# Designing an antibody against a small heat shock protein

A tyrosine, set among leucines and other aliphatic side chains, marks this site on the sHSP domain of the mitochondrial 26.5 kDa heat shock protein from Arabidopsis thaliana. The binder is an antibody Fv. Its structures, and every verdict on whether a swap strengthens, weakens or maintains binding, come from computation rather than measurement.

Target: IFDNFNVNPFQLMGQVKEQDDCYKLRYEVPGLTKEDVKITVNDGILTIKGDHKAEEEKGSPEEDEYWSSKSYGYYNTSLSLPDDAKVEDIKAELKNGVLNLVIPRTEKPKKNVQEISVE

Starting design: VH: QVQLVQSGAEVKKPGSSVKVSCKASGGSLSGYGINWVRQAPGQGLEWMGGIYVRRDTTNYAQKFQGRVTITADKSTSTAYMELSSLRSEDTAVYYCARTLPFLIINGYVFAVWGQGTTVTVSS VL: QSVLTQPPSASGTPGQRVTISCSGSSSNIGAGGVNWYQQLPGTAPKLLIYDNRFRHSGVPDRFSGSKSGTSASLAISGLQSEDEADYYCAAADKNTGDLVFGGGIKLTVL

Predicted starting complex, target first:
Amino acid sequence: IFDNFNVNPFQLMGQVKEQDDCYKLRYEVPGLTKEDVKITVNDGILTIKGDHKAEEEKGSPEEDEYWSSKSYGYYNTSLSLPDDAKVEDIKAELKNGVLNLVIPRTEKPKKNVQEISVE
Amino acid sequence: QVQLVQSGAEVKKPGSSVKVSCKASGGSLSGYGINWVRQAPGQGLEWMGGIYVRRDTTNYAQKFQGRVTITADKSTSTAYMELSSLRSEDTAVYYCARTLPFLIINGYVFAVWGQGTTVTVSS
Amino acid sequence: QSVLTQPPSASGTPGQRVTISCSGSSSNIGAGGVNWYQQLPGTAPKLLIYDNRFRHSGVPDRFSGSKSGTSASLAISGLQSEDEADYYCAAADKNTGDLVFGGGIKLTVL
Repeated sequence: IFDNFNVNPFQLMGQVKEQDDCYKLRYEVPGLTKEDVKITVNDGILTIKGDHKAEEEKGSPEEDEYWSSKSYGYYNTSLSLPDDAKVEDIKAELKNGVLNLVIPRTEKPKKNVQEISVE
Repeated sequence: QVQLVQSGAEVKKPGSSVKVSCKASGGSLSGYGINWVRQAPGQGLEWMGGIYVRRDTTNYAQKFQGRVTITADKSTSTAYMELSSLRSEDTAVYYCARTLPFLIINGYVFAVWGQGTTVTVSS
Repeated sequence: QSVLTQPPSASGTPGQRVTISCSGSSSNIGAGGVNWYQQLPGTAPKLLIYDNRFRHSGVPDRFSGSKSGTSASLAISGLQSEDEADYYCAAADKNTGDLVFGGGIKLTVL
């Protein structure tokens, strides 16, 4: 978890918009499908992991030009949720290499506050 | 919609300390970084340090290490910066700033700024 | 003292495109994202661009940012009189953890 302003080489770089009723996050994740991405929330920490493995082979061993390659995409980003985030209502969509999250906000803090009448 | 409201101007003698407050109005500090940036007259911006309020984790600029203390009170949504052993060159406008939410970019993107607090150090 | 180098001033005429530069090193601009701030006279700074190229909410699309190697640029197209301000770049240093600002550049609109 990335708490003290350090740069993390696996961190997704994204856009954040704060609106009255929600937070919107947008990450570019080229080559990933929704099956490659895991999004979890634990103890107020939202974690986005992406793991994509691609293998590529050109030609065959019996040809003059033969080579193979293996590529690997890996992302791991953790972020601390604001107090007013409705964790249970978070929506995520991956479309055309872009991961969009919508995190609804509560209008008021969720506390069991009772007002005591003054007599 | 959140506003950061800072405490009023201060005039201080050399060798003393100053503590500037920064209160969030219409929003919260939890889950955000609060940073302090100063600007001496006619000069540029200088980062002093910051705090990630949820974890109470601080990071101080090397130049101010040992002289600056940054704290936050979650219950009042107020951050504080205290600068000790004041000198005339500490005369500046002191700004607090709140990061973008989530710290997903890092703790150094300052999206909301306070109005500034003028601190004058003179004998 | 500026770890990031900006020219002290720049100028342009209304409607033109102006590019404001910021030079750093492999430990700051070369290692991470660059943020840009505008400061109008007598006011607090305002976030324009973060992570090299993303515009903050409410910033006109005539402001754009880019980075190449250890240098970053802020471009302002369709220059307007209200763009007259000081402009600061900022980046974190991966070795110290300090945030460093450029010295600022005063943009004059003629």

H: and L: mark the antibody's heavy and light chains, each numbered sequentially. Residues without a prefix belong to the target.

## The CDR loops around the hydrophobic patch

Problem 1. H:Tyr52 lies against Ser80 and hydrogen-bonds to it, while L:Asp51 touches Met13. What do H:Y52L and L:D51W do to the starting design?

Solution. Predicted affinity rises, and both swaps are kept. In a shifted pose, H:Leu52 meets Ile1 and Phe2, and L:Trp51 covers Asn4, Val7 and Met13. Nonpolar side chains probably suit these largely greasy surfaces, though neither swap can be credited alone.

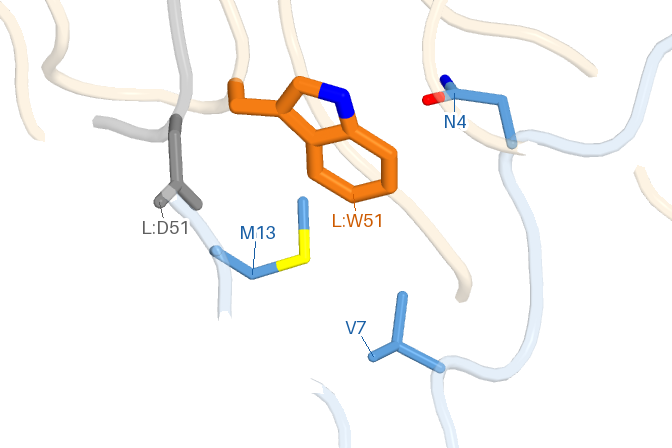
L:D51W with Asn4, Val7 and Met13, showing the old side chain in gray, the new in orange and target residues in blue. Here and below, any dashes link polar atoms that lie close in one sampled model; the discussion ignores those that don't recur across predictions.

Problem 2. H:Pro101 rests on Val16 and Tyr23, and L:Phe54 on Met13, Gly14 and Gln15. How do H:P101W and L:F54G compare with the best design so far?

Solution. The calculation strongly disfavors them and finds no reliable pose. Tryptophan may crowd the proline's space, while glycine removes an aromatic contact.

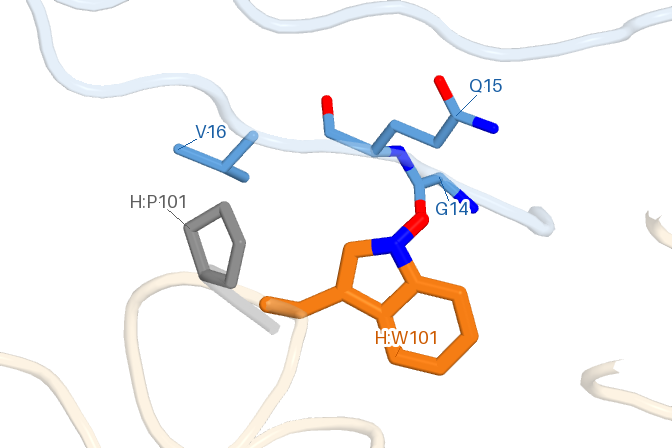
H:P101W beside Gly14, Gln15 and Val16.

Problem 3. H:Gly50 grazes Phe2, and H:Arg54 forms a salt bridge with Asp83 and a hydrogen bond to Leu81's backbone. What follows from H:G50I and H:R54H?

Solution. The pair is predicted to be harmful. The antibody moves, with H:Ile50 reaching Phe5 and H:His54 hydrogen-bonding to Ser80. Histidine is shorter and mostly neutral, so the lost salt bridge is a plausible cause.

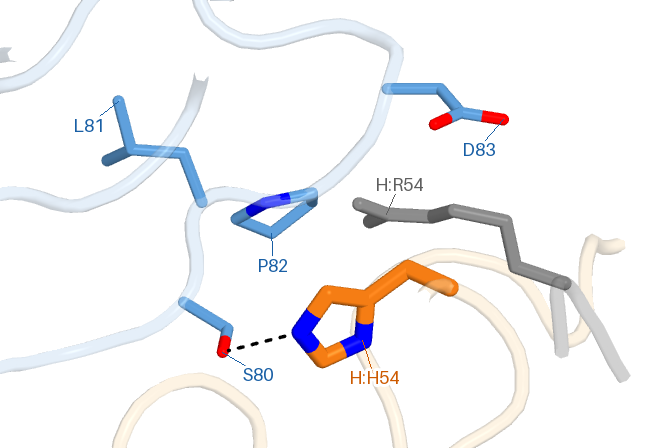
H:R54H with the stretch from Ser80 to Asp83.

Problem 4. The backbone of L:Arg55 hydrogen-bonds to Gln15, and L:Lys94 leans on Phe5. What happens with L:R55N and L:K94L?

Solution. Predicted affinity falls. L:Leu94 finds Val7, but L:Asn55 makes no lasting contact. The altered pose also costs H:Tyr32 its hydrogen bonds to Glu18 and Tyr23, which may contribute.

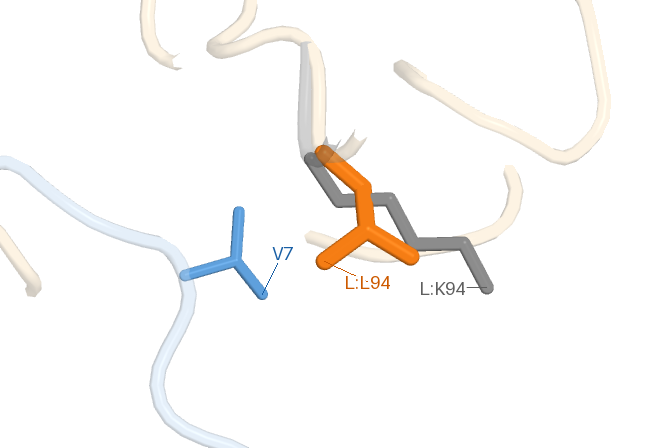
L:K94L near Val7, with the earlier antibody overlaid on the new pose.

Problem 5. H:Gly31 has no stable partner, whereas H:Ile105 sits against Met13 and Leu79. How do H:G31A and H:I105S fare?

Solution. This design is disfavored by the calculation. H:Ala31 gains Pro82, but H:Ser105 only brushes Gln11 and Leu79, and H:Ile104 leaves Leu79 as the pose changes. A small polar residue may suit this nonpolar neighborhood poorly.

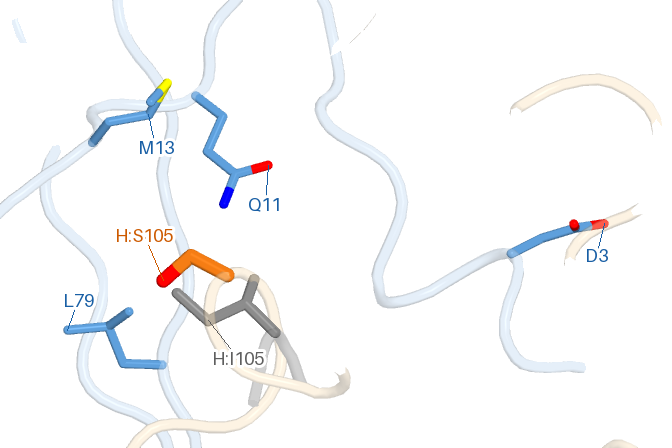
H:I105S among Asp3, Gln11, Met13 and Leu79.

Problem 6. H:Ile51 hardly reaches Phe2, while H:Phe102 nestles among Val16, Tyr23, Leu25, Leu79, Leu81, Pro82 and Ile103. What is the effect of H:I51L and H:F102M?

Solution. Predicted affinity falls sharply, and no trustworthy pose emerges. Flexible methionine probably cannot fill the pocket as a flat ring does, although the other swap may share the blame.

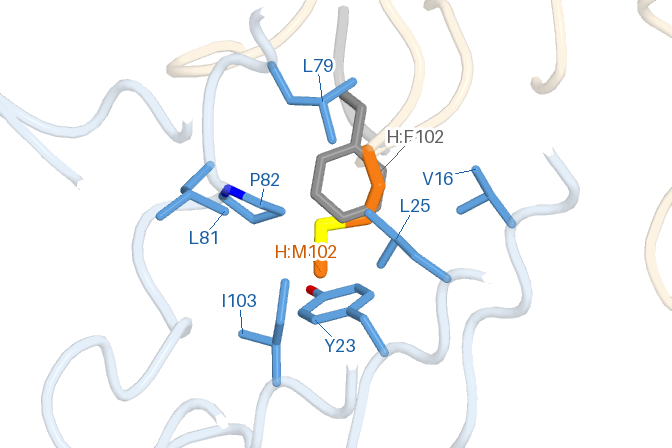
H:F102M with Val16, Tyr23, Leu25, Leu79, Leu81, Pro82 and Ile103.

## The Ser80 strand and the target's N-terminal segment

Problem 7. H:Leu52 contacts Ile1 and Phe2, and L:Lys94 contacts Phe5. What if H:L52Y restores the original tyrosine, alongside L:K94Y?

Solution. The pair is predicted to be harmless but offers no clear gain, so design 1 remains the best design so far. H:Tyr52 regains Ser80 and touches Asn4 and Phe5, while L:Tyr94 meets Val7. The new pose loses the salt bridge from H:Arg98 to Glu18, so gains and losses may cancel.

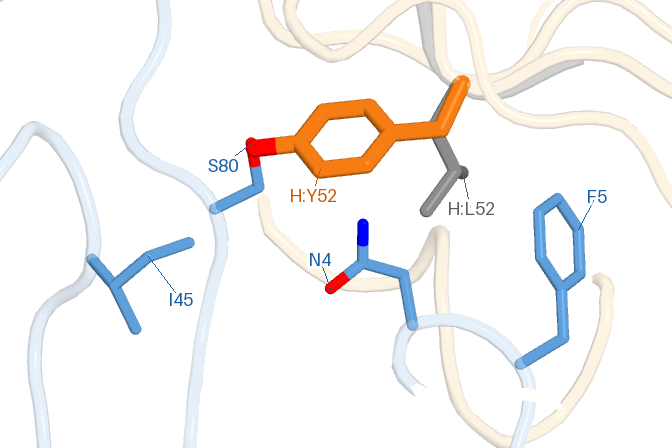
H:L52Y with Asn4, Phe5, Ile45 and Ser80, the earlier antibody overlaid on the new pose.

Problem 8. H:Arg55 skims Ser80, and H:Ile104 lies along Ser78, Leu79 and Ser80. What comes of H:R55F and H:I104P?

Solution. The calculation favors this design, and both swaps carry forward. The antibody resettles with H:Phe55 against Phe2, Ile45 and Ser80, and H:Pro104 against Phe2. The ring likely offers more packing than the little-used arginine did, and proline may stiffen CDR-H3.

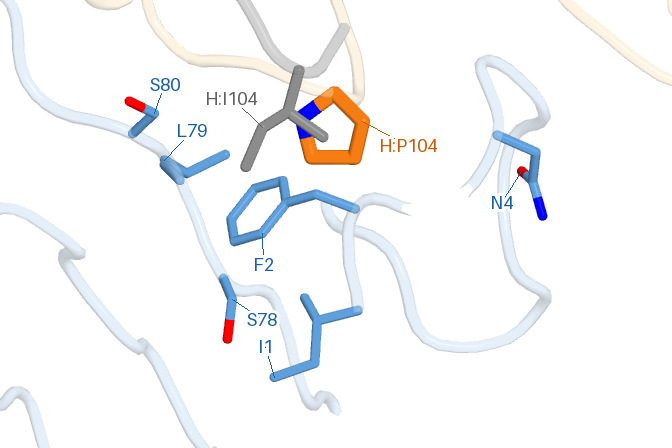
H:I104P with Ile1, Phe2, Asn4 and Ser78 to Ser80.

Problem 9. H:Ile105 now touches Gln11, Leu12 and Leu79, while L:Lys94 just reaches Asn6. Where do H:I105P and L:K94S lead?

Solution. Predicted affinity stays about level, and neither swap is adopted here. H:Pro105 merely grazes Ser78, and L:Ser94 has no regular partner. A new hydrogen bond from H:Asn106 to Gln11 may offset the lost packing.

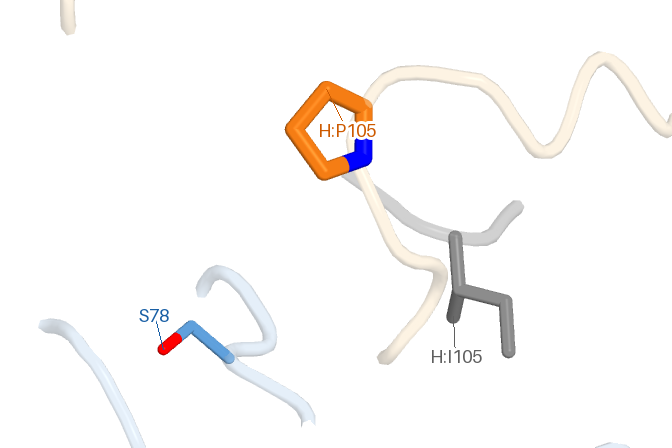
H:I105P near Ser78, with the earlier antibody overlaid on the new pose.

## The light-chain flank and CDR-H3

Problem 10. The framework residue L:Tyr50 presses on Gln15 and hydrogen-bonds to Val16's backbone, while L:Trp51 covers Met13. What do L:Y50L and L:W51Y change?

Solution. Together they are predicted to be harmful. The pose moves, and L:Tyr51 retains Met13, but L:Leu50 scarcely meets Gly14 and Gln15. Leucine has no hydroxyl for the backbone hydrogen bond, a likely source of the loss.

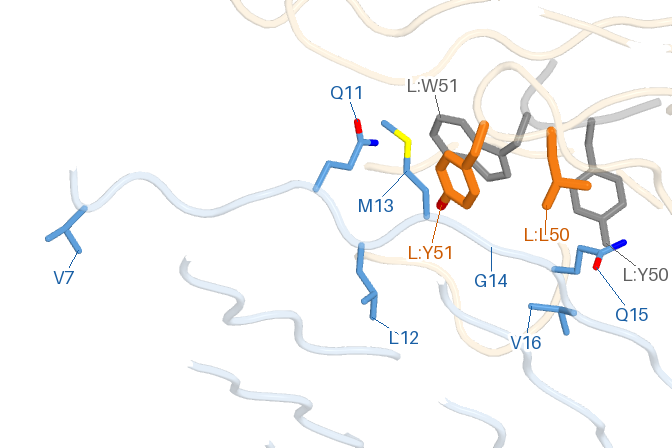
L:Y50L and L:W51Y with Val7 and the stretch from Gln11 to Val16.

Problem 11. H:Tyr108 rests against Phe5, and L:Lys94 lightly touches Asn6. How does a design with H:Y108L and L:K94Y compare?

Solution. The calculation disfavors it. L:Tyr94 spreads over Val7, Asn8 and Pro9, but H:Leu108 makes only glancing contact with Phe5 and Val7. Because L:K94Y also appeared in the neutral design 7, the lost aromatic contact is the likelier cause.

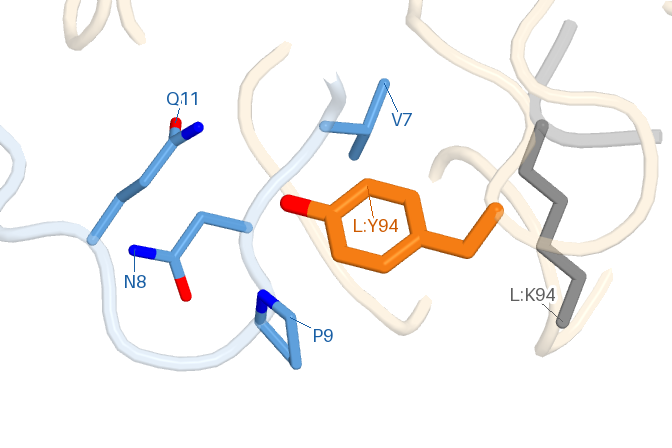
L:K94Y beside Val7, Asn8, Pro9 and Gln11.

Problem 12. H:Leu103 and Ser80 share a hydrogen bond between their backbones, and H:Gly107 has no persistent contact. What results from H:L103I and H:G107M?

Solution. Predicted affinity falls. H:Ile103 keeps the backbone bond and H:Met107 adds Phe5, so the local contacts do not explain it. Losses elsewhere, including H:Ser28's hydrogen bond to Asp83, may matter.

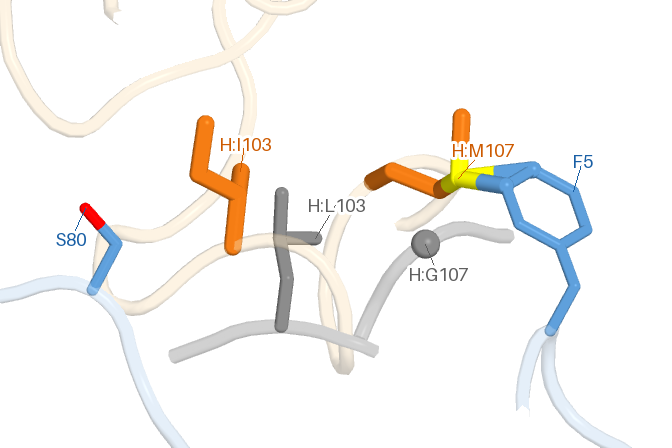
H:L103I and H:G107M with Phe5 and Ser80.

Problem 13. In the best design so far, H:Leu103 pairs with Ser80's backbone, and H:Ile105 contacts Gln11, Leu12 and Leu79. What about H:L103T with H:I105P?

Solution. This combination is predicted to be helpful and is kept. H:Thr103 only brushes Val16 and Leu79, and H:Pro105 meets Asn4. Nearby, H:Leu100 gains Val16, H:Phe102 gains Leu46 and H:Pro104 gains Gln11, suggesting that the whole loop seats better. The same proline brought no gain in design 9, which points toward threonine or the combination, though neither swap was tried alone.

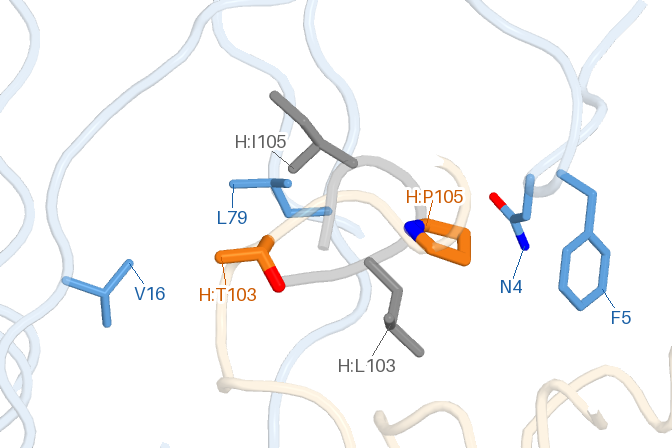
H:L103T and H:I105P with Asn4, Phe5, Val16 and Leu79, the earlier antibody overlaid on the new pose.

Problem 14. Neither H:Gly107 nor L:Leu99 consistently touches the target. What do H:G107R and L:L99A bring?

Solution. The calculation sees little difference, and the swaps are set aside. H:Arg107 hydrogen-bonds to Gln11, while L:Ala99 remains unengaged. The loss of H:Arg54's hydrogen bond to Ser80 may balance the gain.

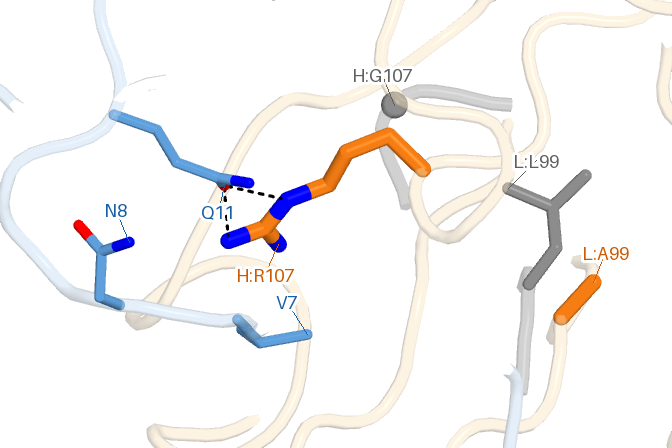
H:G107R and L:L99A with Val7, Asn8 and Gln11.

## The whole interface

Design 13 is the best overall, carrying H:Y52L, H:R55F, H:L103T, H:I104P, H:I105P and L:D51W. The calculation strongly favors it over the start, with moderate confidence in its modelled interface.

Final design: VH: QVQLVQSGAEVKKPGSSVKVSCKASGGSLSGYGINWVRQAPGQGLEWMGGILVRFDTTNYAQKFQGRVTITADKSTSTAYMELSSLRSEDTAVYYCARTLPFTPPNGYVFAVWGQGTTVTVSS VL: QSVLTQPPSASGTPGQRVTISCSGSSSNIGAGGVNWYQQLPGTAPKLLIYWNRFRHSGVPDRFSGSKSGTSASLAISGLQSEDEADYYCAAADKNTGDLVFGGGIKLTVL

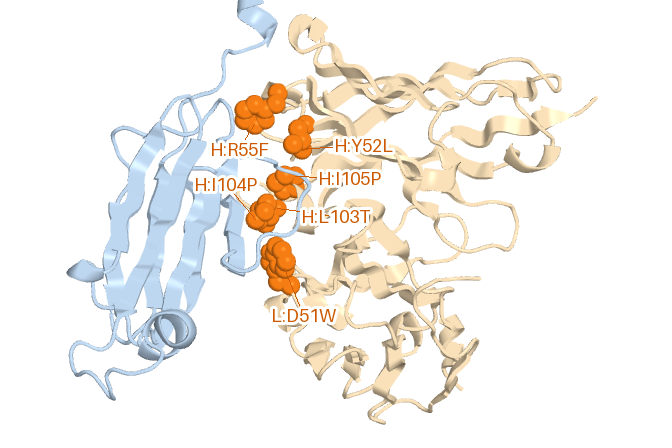
The final complex, with the target pale blue, the antibody pale orange and side chains that differ from the start as orange spheres.

Because swaps came in pairs, preferences at single positions are inferences. The predictions favor an aromatic anchor, H:Phe102, in the hydrophobic pocket beside Tyr23, with compact residues around it: H:Pro101, H:Thr103, H:Pro104 and H:Pro105. At the rim, they favor a positive H:Arg54 facing Asp83 and the hydroxyl of L:Tyr50 facing Val16's backbone. Rings appear to suit the outlying nonpolar surfaces, with H:Phe55 on Ile45, H:Tyr108 on Phe5 and L:Trp51 on Met13.

The predictions argue against crowding the anchor, replacing these rings with aliphatic or tiny residues, and giving up the rim's polar bonds for extra packing on Phe5 or Val7.